# Shaping a minibinder against a helical face of VapC

How do you cover a patch of exposed hydrophobic side chains when charged ones sit all around it? That is the problem at this site on ribonuclease VapC from Actinomycetota. Its helices present phenylalanine, leucine and valine close to aspartate and arginine, so a binder has to shield the nonpolar surface without stranding a charge.

The target sequence is: MEPVTTRLDEFRGRRVYLDANVLIYFLDGTPKRALEAAAVLQAAADGVFGAVTGNAAVAEVMVGPYRSGDPLVIRAVREFFRQSRLLEVLSHSSAMFDDAAMLRATQEMPFIDALHIATAASAGCDAIITNDKRMRPALGVEVVPLRSISA

The starting design, an 87-residue minibinder, is: DRDRDRDRDRDREERAKRAKKAKKDIEKLIEKYKKKMKGKSPEEIQELRYDFYDEYLEIGENNDDSVPPPGEFIPVLKRLDKEVKES

A model of the two together, with the target as the first chain:
Amino acid sequence: MEPVTTRLDEFRGRRVYLDANVLIYFLDGTPKRALEAAAVLQAAADGVFGAVTGNAAVAEVMVGPYRSGDPLVIRAVREFFRQSRLLEVLSHSSAMFDDAAMLRATQEMPFIDALHIATAASAGCDAIITNDKRMRPALGVEVVPLRSISA
Amino acid sequence: DRDRDRDRDRDREERAKRAKKAKKDIEKLIEKYKKKMKGKSPEEIQELRYDFYDEYLEIGENNDDSVPPPGEFIPVLKRLDKEVKES
Repeated sequence: MEPVTTRLDEFRGRRVYLDANVLIYFLDGTPKRALEAAAVLQAAADGVFGAVTGNAAVAEVMVGPYRSGDPLVIRAVREFFRQSRLLEVLSHSSAMFDDAAMLRATQEMPFIDALHIATAASAGCDAIITNDKRMRPALGVEVVPLRSISA
Repeated sequence: DRDRDRDRDRDREERAKRAKKAKKDIEKLIEKYKKKMKGKSPEEIQELRYDFYDEYLEIGENNDDSVPPPGEFIPVLKRLDKEVKES
């Protein structure tokens, strides 16, 4: 098997977009993928790279807390996103939605994945970390599988 | 570039020391709240869970929220809930 991945030090000095599934793994604590996601968030906290995401990803993450009905879990996850020091959370512009529509039409990726890529590109991110196999590189944004971080 | 690498190495060592202390403080906090929650009603346990959160946040604040990152609370809470349920 060929090594398929970059190590976290390869992102040094870059801006990196984190997909919702990375954040869900980190917050949920599932053993294997949680360790990989925690390593990504720790590297951002250590200043290796600038971590970015979008409000669409926040919405995706919040579904679980709301389903739990646990007000402490809801509050804690909301507070995690409010902390701008660790993770920059972007709003989505009309231009980002337009780019997402174009990517959806030409790349056959799910619309939400296209929105993440368009948002990442707009923010100057050259990479997105995700566990979604359907996401494709576009707009100068490289797609980095989460599982490749542990290699 | 060498000076920047040395500064990064020193910063990582400092964070590692703070992370080790924070981990010990979190373990103590879990044990403290397991004792407080023993024999309590579900309503009392819920109020104690909010107190637990406030003290957890203080550990992070004492480390400039860099270690542990605030997002690590959910796994810690799940661990407390499980240990209280099993006791």

All structures and binding outcomes here are computed predictions, and none comes from an experiment. At each step a script edits the working design, meaning the best binder so far, and the variant is compared with it. Edited positions always belong to the binder.

## Helix 2 and the charged rim

Step 1 combines Y50->W/P69->W/F73->M. Y50 rests on the target's L72, F73 lies against the target's L72 and A76, and P69 has no steady partner. The prediction is a looser binder than the working design. No reliable pose emerges, so the contacts cannot tell us whether the bulky tryptophans or the lost phenylalanine ring is responsible.

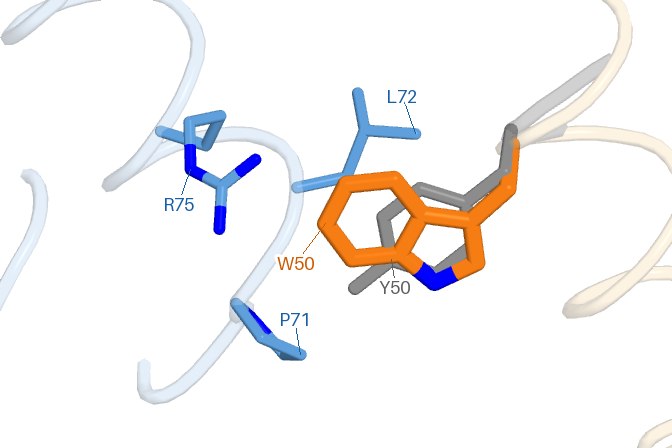
Y50->W near the target's P71, L72 and R75, with the old side chain gray, the new one orange and target residues blue. The close-ups each come from a single predicted structure, whose polar contacts are dashed; only those that persist from model to model count as bonds in the text.

Step 2 makes Y50->R, again replacing the ring that rests on the target's L72. Taken alone, this variant is predicted to bind about as tightly as the working design. The arginine only grazes L72, which suggests that the tyrosine's packing contributes little. Without a gain, Y50 stays.

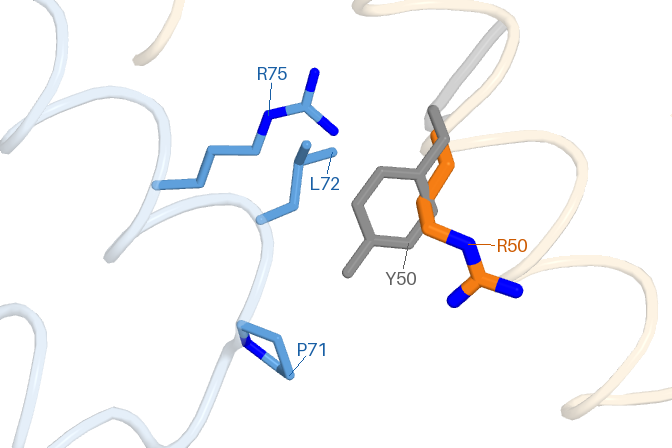
Y50->R beside the target's P71, L72 and R75.

Step 3 is R8->E/D64->S/K78->E. R8 and D64 have no stable contacts, while K78 forms a salt bridge with the target's D28. Introduced together, these edits are predicted to impair binding. None of the new residues holds on to the target, the pose moves, and the binder's I74 leaves the target's V77. Reversing the charge that paired with D28 is a plausible cause, though it is not tested separately.

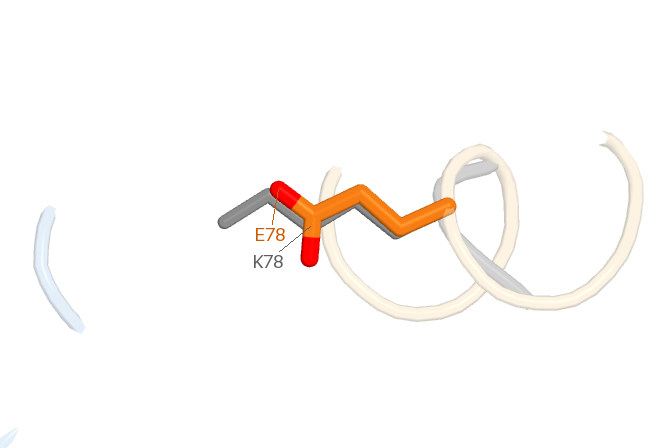
K78->E with the old binder laid onto the new pose, where no target residue is close enough to draw.

## Helix 3 and the hydrophobic surface

Step 4 tries I74->F, where the isoleucine sits against the target's V73 and V77. The binder is computed to be far looser than the working design. It has no dependable pose, and my inference is that a broad, rigid ring cannot fit the space the isoleucine occupies.

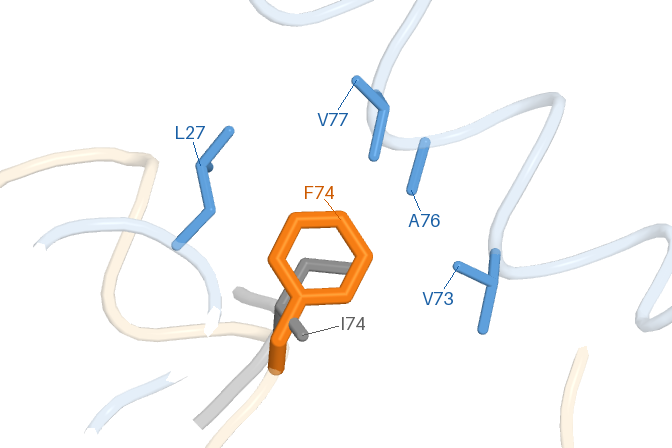
I74->F among the target's L27, V73, A76 and V77.

Step 5 is G71->Y. The glycine only brushes the target's F26, L27 and F80. By prediction, this variant may well bind less tightly than the working design. Yet the tyrosine packs against the target's F26, L41, F80 and L86, so the contacts do not explain the loss. Perhaps the ring keeps the helix from settling close. More contact does not automatically mean a better fit.

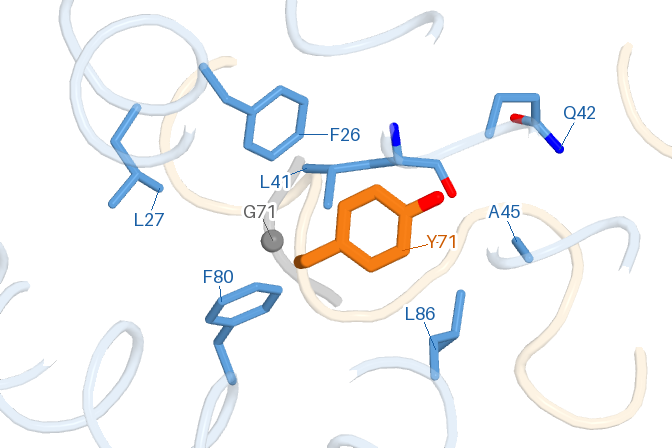
G71->Y with the target's F26, L27, L41, Q42, A45, F80 and L86.

Step 6 brings R12->E/Y53->H/L77->E. R12 has no lasting contact, Y53 covers the target's L72, R75 and A76, and L77 also leans on L72. These edits are predicted to impair binding severely, and no convincing pose remains. A smaller, polar ring and a carboxylate probably make poor cover for the target's L72, but the blame cannot be divided among the edits.

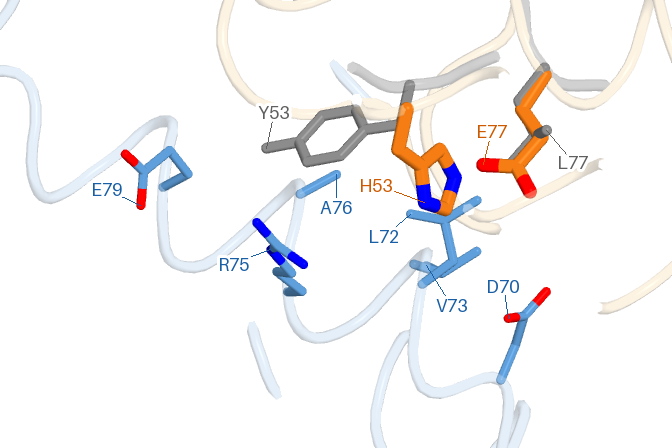
Y53->H/L77->E laid onto the earlier design's pose, near the target's D70, L72, V73, R75, A76 and E79.

Step 7 makes I74->A, trimming the side chain that meets the target's V73 and V77. The prediction is a much looser binder, again without a trustworthy pose. Alanine presumably leaves a gap. Together with the phenylalanine result, this suggests that position 74 is sensitive to size in both directions.

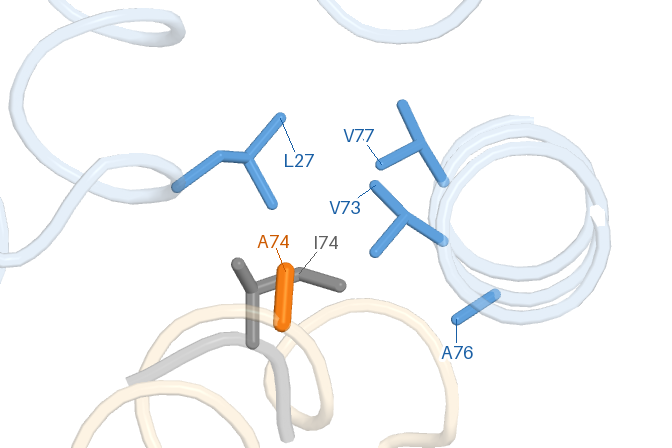
I74->A facing the target's L27, V73, A76 and V77.

## The edges of the contact patch

Step 8 is R15->K/Q46->S/Y50->I. R15 pairs with the target's D46, Q46 skims the target's D70 and P71, and Y50 rests on the target's L72. This variant is expected to bind less tightly than the working design. K15 and S46 find no steady partners, and I50 just reaches the target's L72 and R75. The pose shifts, bringing the binder's P70 onto the target's F80 and taking I74 off the target's V77. Lysine keeps the charge but loses the salt bridge, which may account for part of the decline.

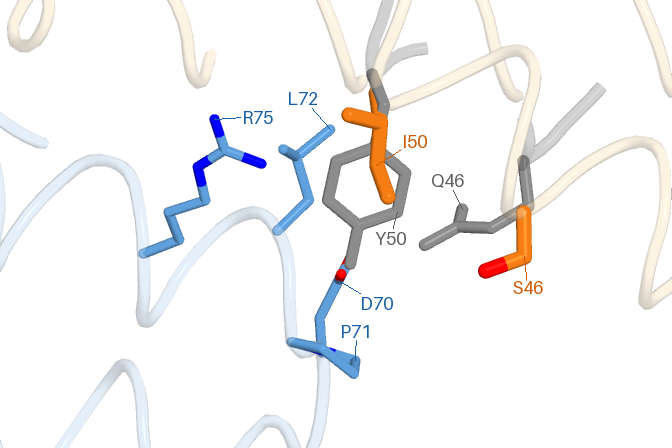
Y50->I/Q46->S near the target's D70, P71, L72 and R75.

Step 9 makes E72->Q, where the glutamate lies against the target's F26. When introduced into this binder, the edit is predicted to improve binding, and it enters the working design. Glutamine keeps the F26 contact, while the binder's I74 trades the target's V77 for D28. A neutral amide probably costs less to shield from water beside an aromatic ring than a carboxylate does.

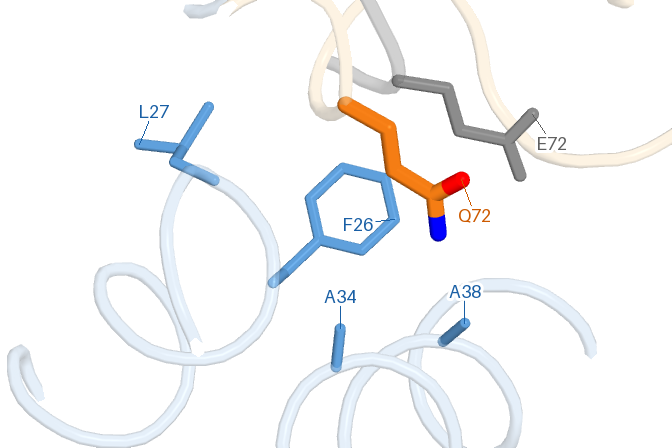
E72->Q with the target's F26, L27, A34 and A38.

Step 10 is I74->V, with the isoleucine now touching the target's D28 and V73. The modelled binder is on par with the working design, so the edit is not kept here. Valine holds the D28 contact and gives up V73. It shares isoleucine's branching near the backbone, which may be why it is tolerated where alanine and phenylalanine are not.

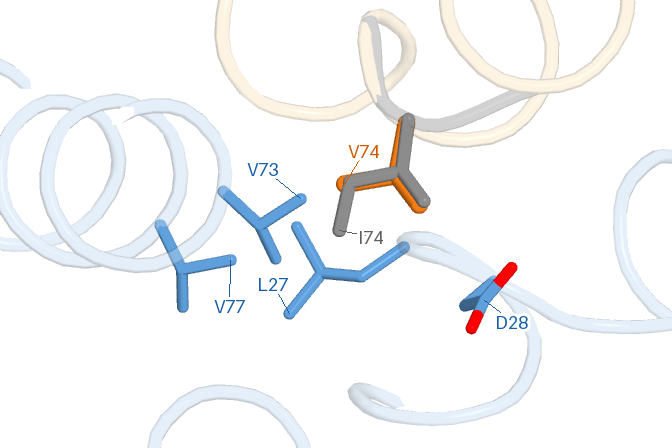
I74->V near the target's L27, D28, V73 and V77.

Step 11 combines Y50->L/P68->M/I74->V. Y50 contacts the target's L72, P68 lightly touches the target's F26, Q42 and L86, and I74 meets the target's D28 and V73. The variant is predicted to bind more tightly and becomes the working design. On the target, M68 now packs against A38, V74 sits on V73, and L50 grazes L72 and R75. The binder's Q72 lets go of the target's F26. Methionine's reach is an appealing explanation, since valine alone was neutral, but neither M68 nor L50 is isolated.

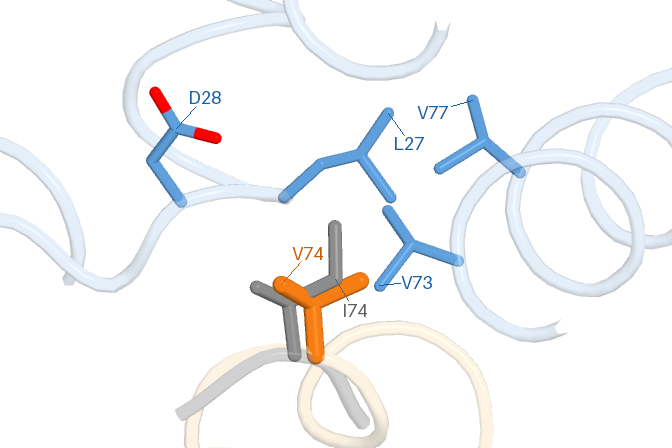
I74->V in the combined variant, with the target's L27, D28, V73 and V77.

Step 12 is I45->K/Q72->T/V74->I. I45 and Q72 have no steady contacts, and V74 touches the target's V73. Together the edits are predicted to weaken binding. K45 stays unengaged, T72 meets the target's F26, and I74 reaches the target's D28 and V73. The binder's P70 picks up the target's F80, while P75 loses the target's D28. These changes offer no clear explanation, although threonine's modest helix propensity could contribute.

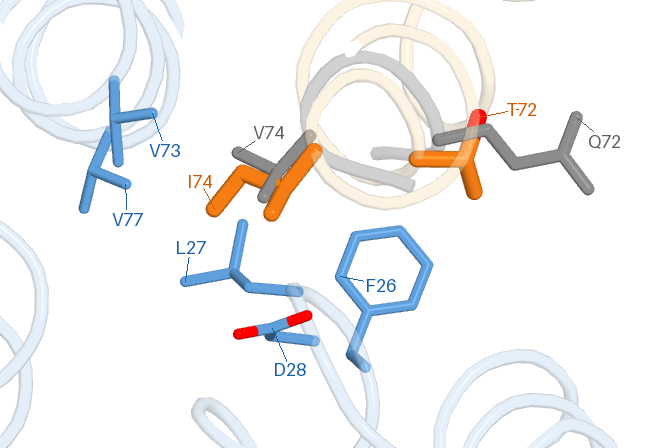
V74->I/Q72->T beside the target's F26, L27, D28, V73 and V77.

## The start of helix 3

Step 13 tries V67->S. The valine nestles among the target's F26, L41 and Q42, and its backbone hydrogen-bonds to Q42. The prediction is a far looser binder than the working design. Serine keeps no steady contact, and a new hydrogen bond from the binder's Q72 to the backbone of the target's F26 does not compensate. Valine's nonpolar bulk probably seats this end of the helix and positions its backbone for Q42.

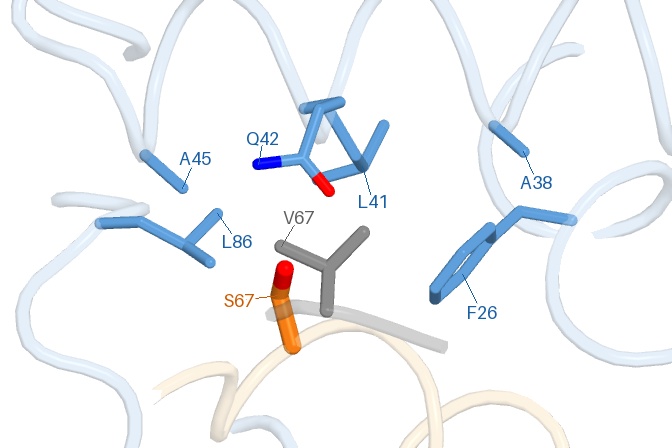
V67->S among the target's F26, A38, L41, Q42, A45 and L86.

Step 14 makes P70->M, replacing a proline with no consistent target contact. Taken alone, this variant is expected to bind more tightly, and it is carried forward. Methionine reaches the target's F26, F80 and L86. Elsewhere, the binder's R18 pairs with the target's D46 and V67 gains the target's A38, though P75 loses its packing on the target's D28. A long, flexible, nonpolar side chain seems well suited to filling the space between those aromatic rings.

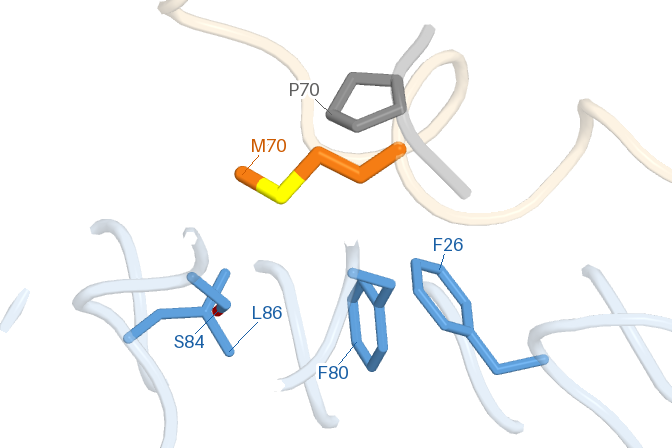
P70->M with the target's F26, F80, S84 and L86.

## Residues facing the target's aspartates

Step 15 is P75->G, where the proline lightly touches the target's L27 and D28. The edit is predicted to impair binding greatly. Glycine only skims L27, and the pose moves. The binder's M68 gains the target's F26, L41 and Q42, but R15 and the D65 backbone lose the target's Q42, and R18 loses its salt bridge to the target's D46. Such wide effects suggest that proline's rigidity matters more than its direct contacts.

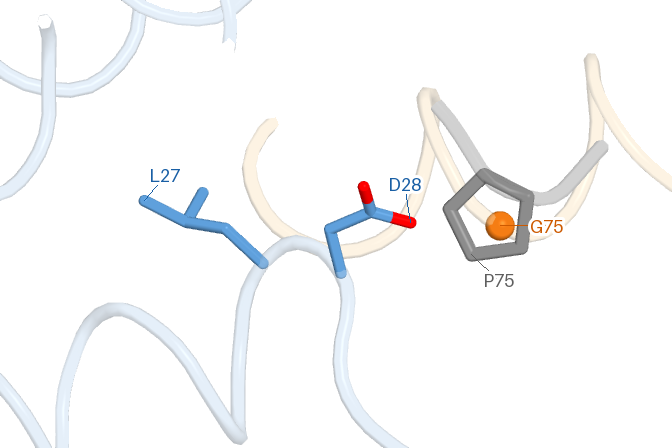
P75->G next to the target's L27 and D28.

Step 16 makes R49->H. The arginine forms a salt bridge with the target's D70 and packs along the target's L72. The modelled binder is much looser than the working design. Histidine hardly reaches L72 and does not pair with D70. The binder's L77 also leaves L72, and R18 separates from the target's D46. Being shorter and mostly uncharged, histidine probably cannot do either of arginine's jobs.

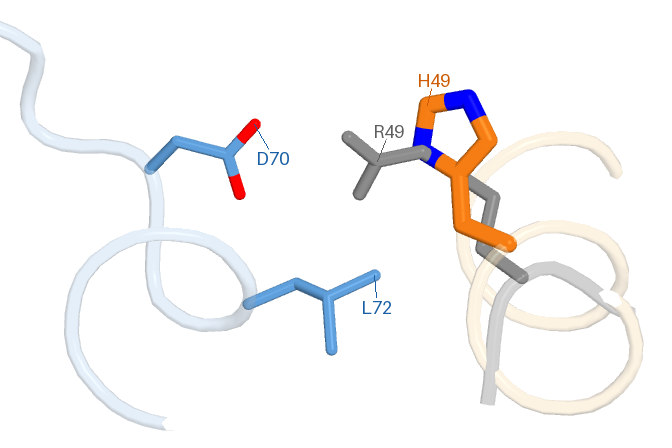
R49->H beside the target's D70 and L72.

## What this surface asks of a binder

The best design is the one from step 14, carrying Y50->L/P68->M/P70->M/E72->Q/I74->V. It is predicted to bind far better than the start, and its modelled interface is a confident one.

Its sequence is: DRDRDRDRDRDREERAKRAKKAKKDIEKLIEKYKKKMKGKSPEEIQELRLDFYDEYLEIGENNDDSVMPMGQFVPVLKRLDKEVKES

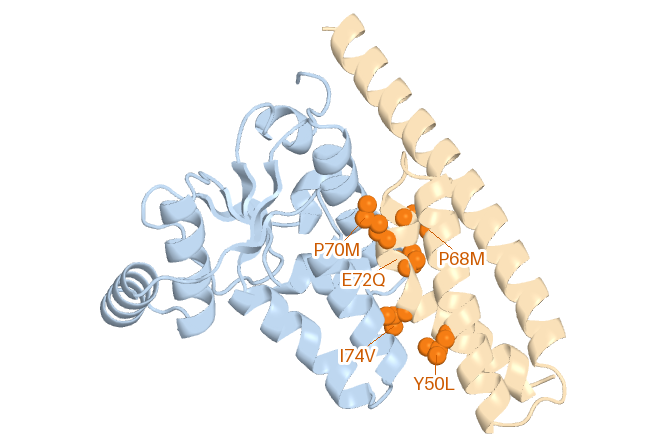
The whole final complex, with the target pale blue, the binder pale orange and side chains that differ from the start as orange spheres.

The predictions favor nonpolar side chains of the right size along the binder's helix 3. V67 fits among the target's F26, A38, L41, Q42 and L86, with the backbones of V67 and D65 hydrogen-bonding to Q42. Flexible M70 covers the target's F26, F80 and L86. Position 74, by the target's V73, suits valine or isoleucine. The binder's Y53, F73 and L77 cluster around the target's L72, although they were only edited in combinations.

At the rim, the predictions favor long, positive side chains facing the target's aspartates. The binder's R49 pairs with D70, R18 with D46 and K78 with D28, and R49 has the most direct support. Neutral glutamine is preferred over glutamate at binder position 72, while position 50 looks fairly permissive. The binder's D81 remains near the target's D70, a possible repulsion left untested.

The models argue against large rings at binder positions 71 and 74, alanine at 74, serine at 67 and histidine at 49. They also favor keeping P75, which touches little but appears to hold the other contacts in register.